Q: A tryptophan ends the target chain, in a loop at the edge of a mostly helical binding site. The target is KLLA0E10165p from Kluyveromyces, possibly just one domain: MTDLNPAIDLKSDSGVSPKQKLQWKIQVLLHINSMLIKKSQETRTMYESRQVPTLASLSKEQMEQILIQYTKRIHCNLHTISQINQGNLAAKPPIMDPPPNPFLSNTASAQERQQDMLVKMYLLMNRMFQLW

The starting design is a 73-residue minibinder: MKFINEKELDEILKRLEKEKDSDEGQFEIPISFLSSNGVNLVEALRYILEYFSKHSSDGEKIVKKVRRILRNL

This is the structural model for those sequences.
């Protein structure tokens, strides 16, 4: 009876190949960046319209500081994509916390904050980079 | 640009929470989620490029990074 290599069996027990895992690390970062861009556009547009109370309470400087945090995360995620593409398979994003959501009240609960799509995507991203 | 499906994301996050409570839990994402939510890499990078080409102050670093990634594909 010919036995397969047990170490190989333990490493290949999932339905997603190692190559697919790397591709999906890149994919989740791309999705996050697209959402950060969409949120940046929405924040700037809705701030100028003055129709969203939480945004209207911000000074222009405060709004710009939030957008700077979005841009920094986009750059960090692009850097990680570049590192993975260059063969650094252990690369992870330097910033793994979700950005502030200026559409939510300062008094929003943790439950309300966890309904944010970016919070959900950052949770998925953290799990992928921790476990894959 | 295609965005992730929230209902499917919620299902994945629920599975991850259940697997933490299980003695034999492990991190798995269904292949159907991966295939139905995949994005074209070039299209996603161009989406970033188009946005930051209009925002020249902090956008120049982003544009340069995206162009470098596209060149090395």
């Amino acid at each position: 009876m010919t036995d397969l290599n047990p170490a190989i069996d333990l490493k290949s027990d999932s339905g997603v190949s190692p190559k697919q895992k790397l591709q999906w690390k890149i994919q989740v970062l791309l999705h996050i960046n697209s959402m950060l861009i969409k949120k940046s556009q929405e924040t700037r547009t809705m701030y100028e319209s003055r129709q969203v109370p939480t945004l209207a309470s911000l000074s222009k400087e405060q709004m710009e500081q939030i957008l700077i945090q979005y841009t920094k995360r986009i750059h960090c995620n692009l850097h990680t994509i570049s590192q993975i593409n260059q063969g650094n398979l252990a690369a992870k994003p330097p910033i793994m916390d979700p950005p502030p959501n200026p559409f939510l009240s300062n008094t929003a609960s943790a439950q309300e904050r966890q309904q944010d799509m970016l919070v959900k995507m950052y949770l998925l991203m953290n799990r992928m980079f921790q476990l894959w | 640009m295609k965005f992730i499906n929230e209902k499917e994301l919620d299902e994945i996050l629920k599975r991850l929470e259940k697997e933490k409570d299980s003695d034999e839990g492990q991190f798995e994402i269904p292949i159907s989620f991966l295939s139905s939510n995949g994005v074209n890499l070039v299209e996603a990078l161009r989406y970033i490029l188009e946005y930051f080409s209009k925002h020249s102050s902090d956008g120049e670093k982003i544009v340069k990074k995206v162009r470098r990634i596209l060149r090395n594909l």

How should I read your answers?

A: The structures are computed, so every binding effect is a prediction rather than a measurement. Mutations are always in the binder, and each design is compared with the reference, the best design so far.

Q: Phe27, in binder helix 2, lies against the target's Arg127, Met128, Leu131 and Trp132. Is F27E a predicted upgrade over the starting design?

A: No, it's a downgrade. Glutamate only grazes Leu131 and Trp132. In this setting it probably cannot replace the ring's nonpolar surface.

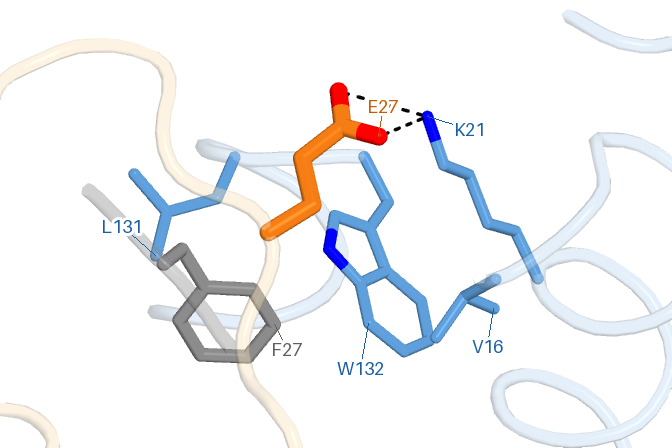
F27E near target Leu131 and Trp132, with the old binder laid onto the new pose (old side chain gray, new orange, target residues blue). Here and below, any dashes link polar atoms that lie close in one sampled model; the discussion ignores those that don't recur across predictions.

Q: Leu45, in helix 3, touches target Leu30. Would I regret ordering L45I?

A: Probably; predicted binding gets far worse, and the model cannot place the binder reliably. Isoleucine branches closer to the backbone, which may spoil the fit.

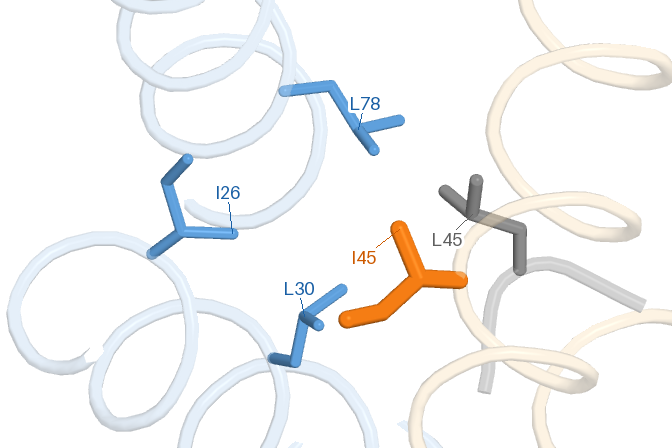
L45I near target Ile26, Leu30 and Leu78, laid onto the reference pose.

Q: Loop residue Asn37 has a backbone hydrogen bond with target His31. Does N37R hurt or help?

A: It hurts predicted binding badly. Arginine finds no lasting partner, and binder Phe3 and Leu45 lose contacts too. Asparagine may support a loop shape that arginine cannot.

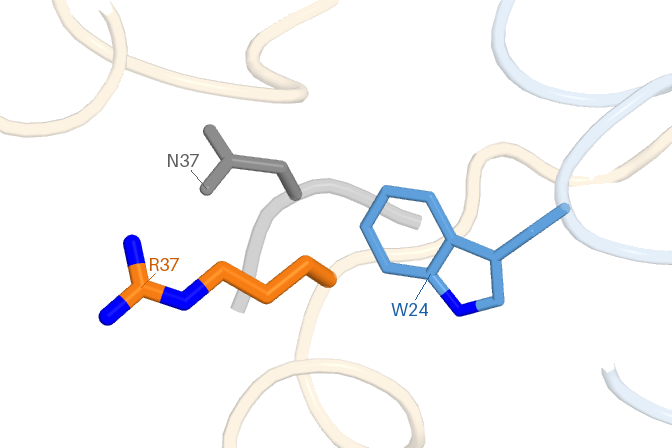
N37R with target Trp24.

Q: In helix 1, Glu6 touches target Met117 and pairs with Lys120, while Leu13 meets target Lys120, Leu123 and Leu124. Val66, in helix 4, touches target Leu78. Is binding lost with E6A/L13Y/V66I?

A: Yes, predicted binding declines sharply, with no trustworthy pose. A missing salt bridge or crowding by larger side chains could be responsible, but the mutations cannot be separated.

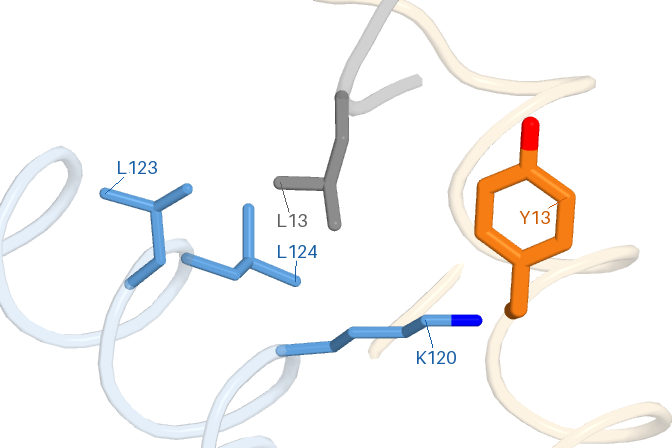
L13Y near target Lys120, Leu123 and Leu124, laid onto the reference pose.

Q: Ile4, in the opening loop, sits against target His31, Met35 and Met121. Does I4L bind more tightly than the reference?

A: No, far less tightly in the prediction. Leucine merely brushes Met121, and binder Phe3 loses target Met35. Shape apparently matters here, since both residues are equally large and nonpolar.

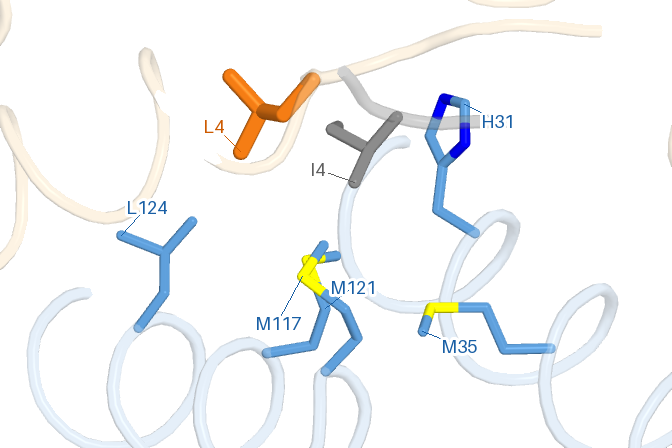
I4L among target His31, Met35, Met117 and Met121.

Q: L13E puts an acid where leucine meets target Lys120, Leu123 and Leu124. In deciding what to keep, should we expect worse binding?

A: Yes, far worse than the reference, and the binder's placement becomes uncertain. Despite the nearby lysine, this patch probably needs leucine's shape and nonpolar surface.

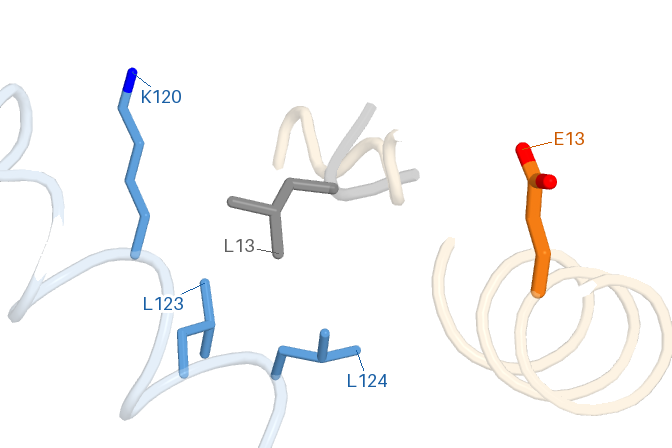
L13E near target Lys120, Leu123 and Leu124, laid onto the reference pose.

Q: Pro30, in helix 2, has no persistent target contact. Is P30I an upgrade?

A: Yes, it's a predicted upgrade and becomes the reference. Isoleucine reaches target Leu124 and Met128, and binder Ile31 gains target Trp24 and Trp132, although helix 1 gives up some contacts. Covering nonpolar surface probably helps, and removing proline may steady the helix.

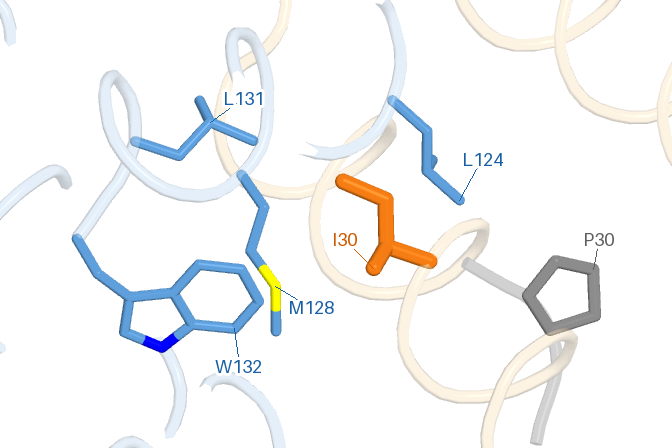
P30I near target Leu124 and Met128, with the old binder laid onto the new pose.

Q: Binder Ile30 now touches target Leu124 and Met128, Leu34 touches target Trp24 and Met128, and Ala44 touches target Leu30. Is I30T/L34A/A44L an order I'd regret?

A: Probably; modeled binding is much worse. Thr30 hydrogen-bonds to Trp132 but loses Leu124, Ala34 loses Met128, and Leu44 adds target His31. Shrinking the helix 2 side chains may outweigh those gains, though no mutation is isolated.

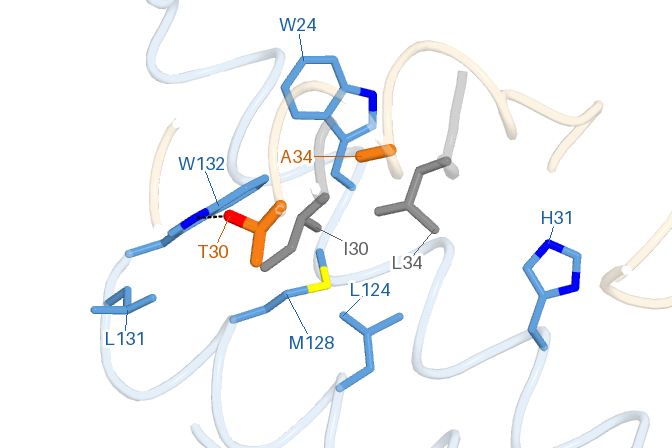
I30T and L34A near target Trp24, Leu124, Met128 and Trp132.

Q: In this reference, Phe27 rests against target Val16 and Trp132. Does F27N hurt or help?

A: It hurts greatly, by prediction. Asparagine hydrogen-bonds to Trp132 but loses Val16, and binder Ile30 loses target Leu124. The short amide probably covers too little surface.

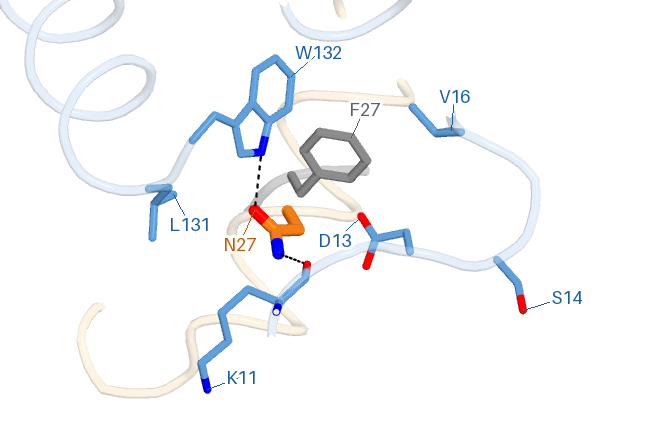
F27N near target Val16, Leu131 and Trp132.

Q: F27E/I31T/G38P replaces that phenylalanine, an isoleucine touching target Trp24 and Trp132, and a loop glycine grazing target Gln27. Is binding lost?

A: No, the model has it gaining, and this becomes the reference. Glu27 lies along target Val16, Leu131 and Trp132, hydrogen-bonding to the last. Thr31 keeps both tryptophans and adds Val16, while Pro38 still just skims Gln27 and may stiffen the loop.

F27E alone lowers predicted binding in the starting design, so its effect may depend on Ile30 or its new companions. None of the three can take sole credit.

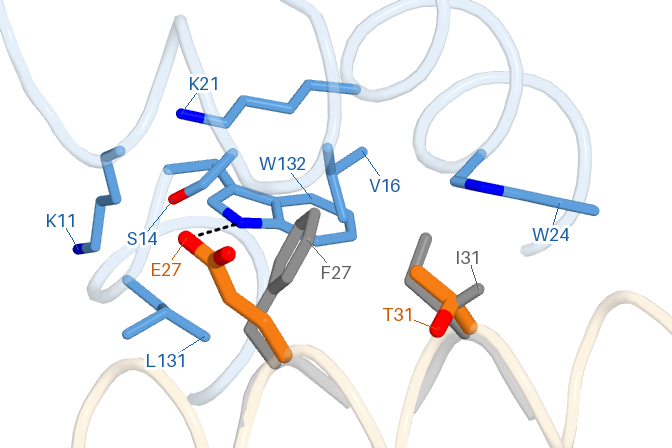
F27E and I31T near target Val16, Trp24, Leu131 and Trp132.

Q: Ser35, in helix 2, brushes target Trp24. Does S35R bind more tightly?

A: No, about as tightly in the model, so the reference stays. Arginine makes fuller contact with the ring, perhaps offset by the cost of ordering a long side chain.

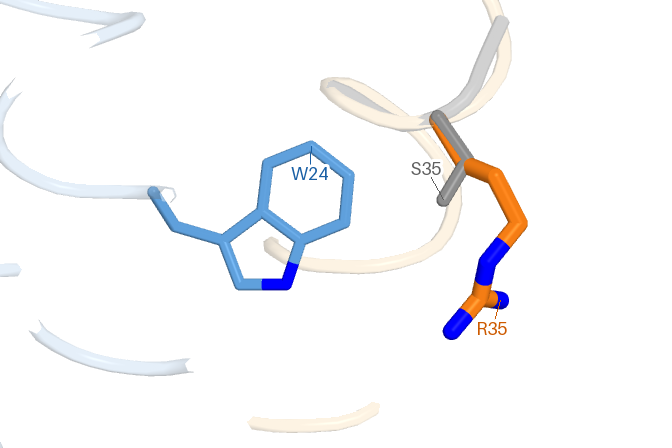
S35R beside target Trp24.

Q: In helix 3, Leu41 touches target Leu30 and Ile48 touches target Asn33. Arg68, in helix 4, has no regular partner. Should L41Q/I48Q/R68K bind worse?

A: No, it should bind about the same, and it isn't carried forward. Gln41 hydrogen-bonds to target Gln23, Gln48 bonds to Asn33 and the Leu30 backbone, and Lys68 skims target Gln86. The new bonds may only repay the cost of taking polar groups out of water.

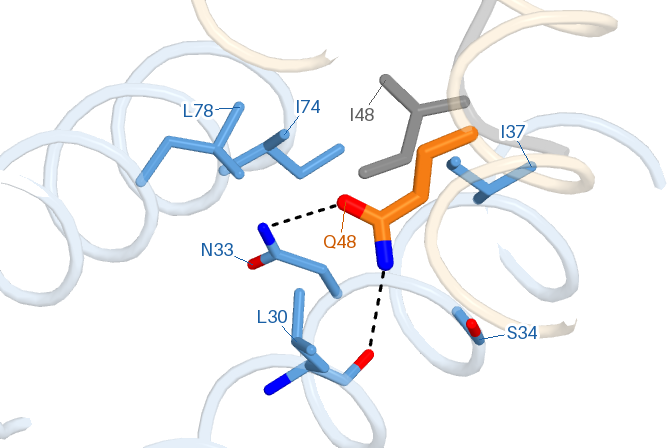
I48Q near target Leu30, Asn33 and Ile37.

Q: Lys65, in helix 4, lies against target Leu78 and His79, hydrogen-bonding to the histidine. Is K65L an upgrade?

A: No, it's predicted to be a sideways move, so lysine stays. Leucine keeps both neighbors and adds target His75, plausibly trading the hydrogen bond for comparable packing.

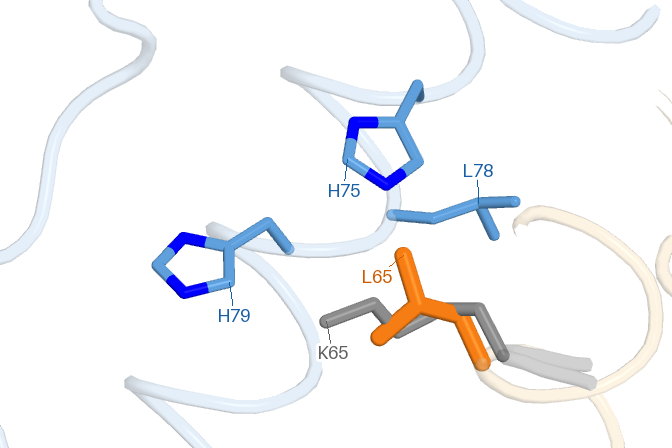
K65L near target His75, Leu78 and His79.

Q: Leu16, in helix 1, has a backbone hydrogen bond with target Arg127. Tyr51, in helix 3, spans target Ile37, Ser40, Gln41 and Arg44, hydrogen-bonding to the last. Loop residue Ser56 has no lasting contact. Would I regret ordering L16Y/Y51F/S56N?

A: Probably; predicted binding gets worse. Tyr16 lies against target Leu123, Leu124 and Arg127, Phe51 keeps only Ile37 and Gln41, and Asn56 stays unengaged. The missing hydroxyl is one suspect, but binder Glu6 also loses its salt bridge to target Lys120.

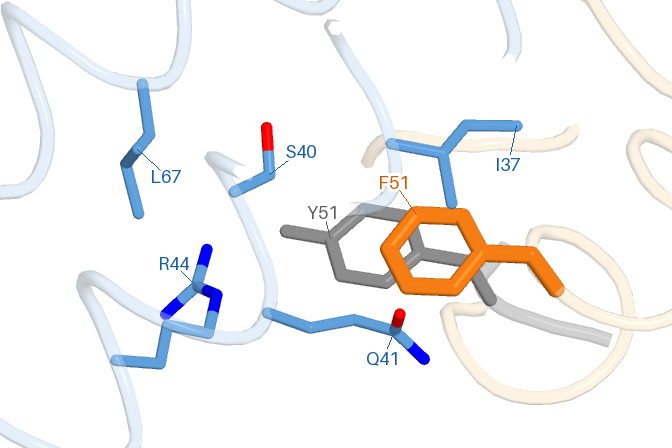
Y51F near target Ile37, Ser40, Gln41 and Arg44.

Q: Loop residue Asn5 grazes target Met117, Glu28 in helix 2 has no steady partner, and Ile48 touches target Asn33. Does N5F/E28D/I48Q hurt or help?

A: It hurts computed binding severely. Phe5 and Asp28 make no lasting contact, while Gln48 repeats its earlier hydrogen bonds. Binder Ile4 and Glu17 lose contacts. Since I48Q is tolerated in another combination, suspicion leans toward the other mutations, but the contacts don't settle it.

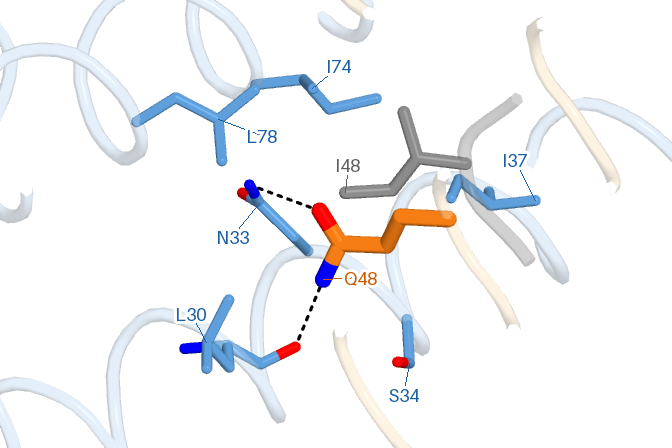
I48Q among target Leu30, Asn33, Ser34 and Ile37.

Q: Asp23, in helix 2, touches target Leu131. Is binding lost with D23E?

A: No, it's predicted to be preserved, and the reference stands. Glutamate keeps the same charge and contact, so the extra length seems immaterial.

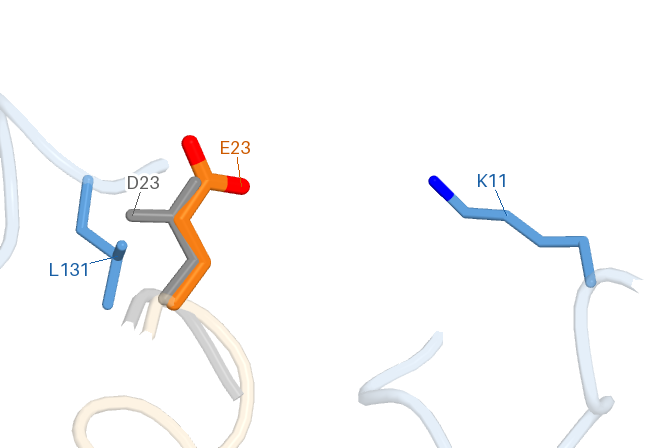
D23E with target Lys11 and Leu131.

Q: Binder Leu16 and Glu17 hold target Arg127 through a backbone hydrogen bond and a salt bridge, and Ala44 touches target Leu30. Does L16I/E17L/A44Y bind more tightly?

A: No, it's expected to bind less tightly. Tyr44 adds target Asn33 and Ser34, hydrogen-bonding to Asn33. However, positions 16 and 17 release Arg127, which pairs with binder Asp23 instead, and binder Ile30 and Thr31 lose target Trp132. Those losses may dominate, though their source isn't isolated.

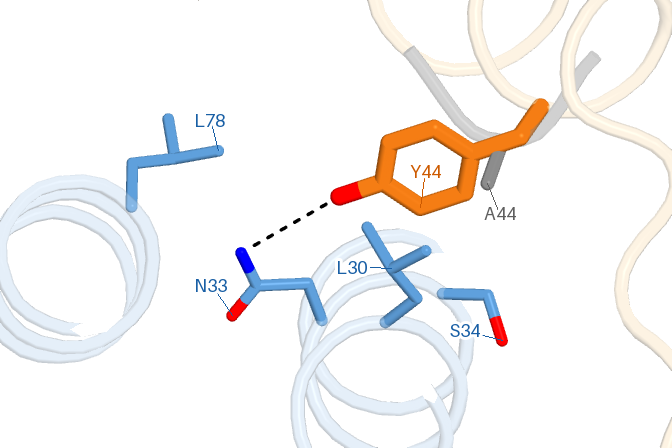
A44Y near target Leu30, Asn33 and Ser34.

Q: Binder Glu27 meets target Val16, Leu131 and Trp132, Ser35 skims target Trp24, and Tyr51 stretches from target Ile37 to Arg44. Should E27D/S35G/Y51L bind worse than the reference?

A: Yes, it should bind far worse. Asp27 keeps the Trp132 hydrogen bond and pairs with target Lys21, but loses Val16 and Leu131. Gly35 still skims Trp24, and Leu51 retains only Ile37. Reduced coverage and a helix loosened by glycine could both contribute.

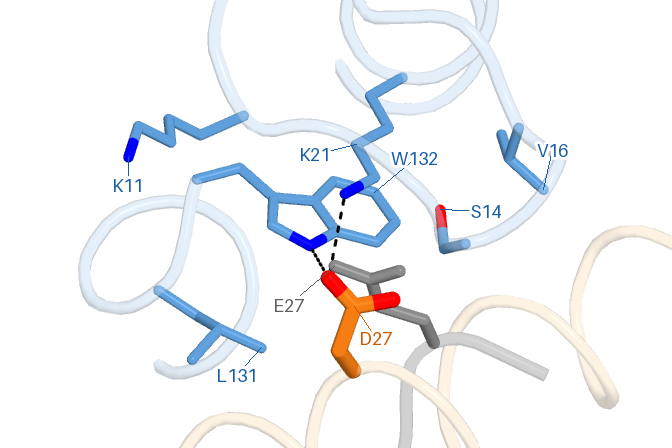
E27D near target Val16, Lys21, Leu131 and Trp132.

Q: Which design is best overall?

A: The one carrying P30I and F27E/I31T/G38P. It has a confidently modeled interface and is predicted to bind far better than the start: MKFINEKELDEILKRLEKEKDSDEGQEEIITSFLSSNPVNLVEALRYILEYFSKHSSDGEKIVKKVRRILRNL

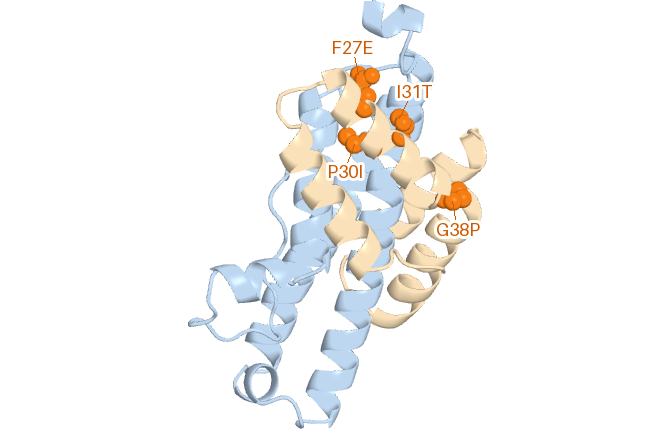
The final complex, target pale blue and binder pale orange, with side chains that differ from the start as orange spheres.

Q: What does this target want from a binder?

A: The predictions favor closely fitted nonpolar side chains: Ile4 against target His31 and Met35, Leu13 against target Leu124, and Ile30 and Leu34 around target Met128. They also favor keeping Leu45 and the loop's Asn37. Binder Phe52, Ile62, Val66 and Ile69 cover the patch around target Ile74 and Leu78, though none is tested alone.

Polar groups seem most useful alongside packing, as with Glu27 and Thr31 at target Trp132, accompanied by Pro38, and Tyr51 at target Arg44. Acids at binder positions 6, 10 and 17 complement target Lys120 and Arg127. Evidence favoring these polar residues comes from combined mutations or modeled contacts alone. Binder positions 23, 35 and 65 tolerate the single substitutions tried.

The predictions argue against swapping leucine and isoleucine at binder positions 4 and 45, an acid at 13, arginine at 37 and short polar residues at 27. An added hydrogen bond or salt bridge is no assurance of better predicted binding when the surrounding packing is lost.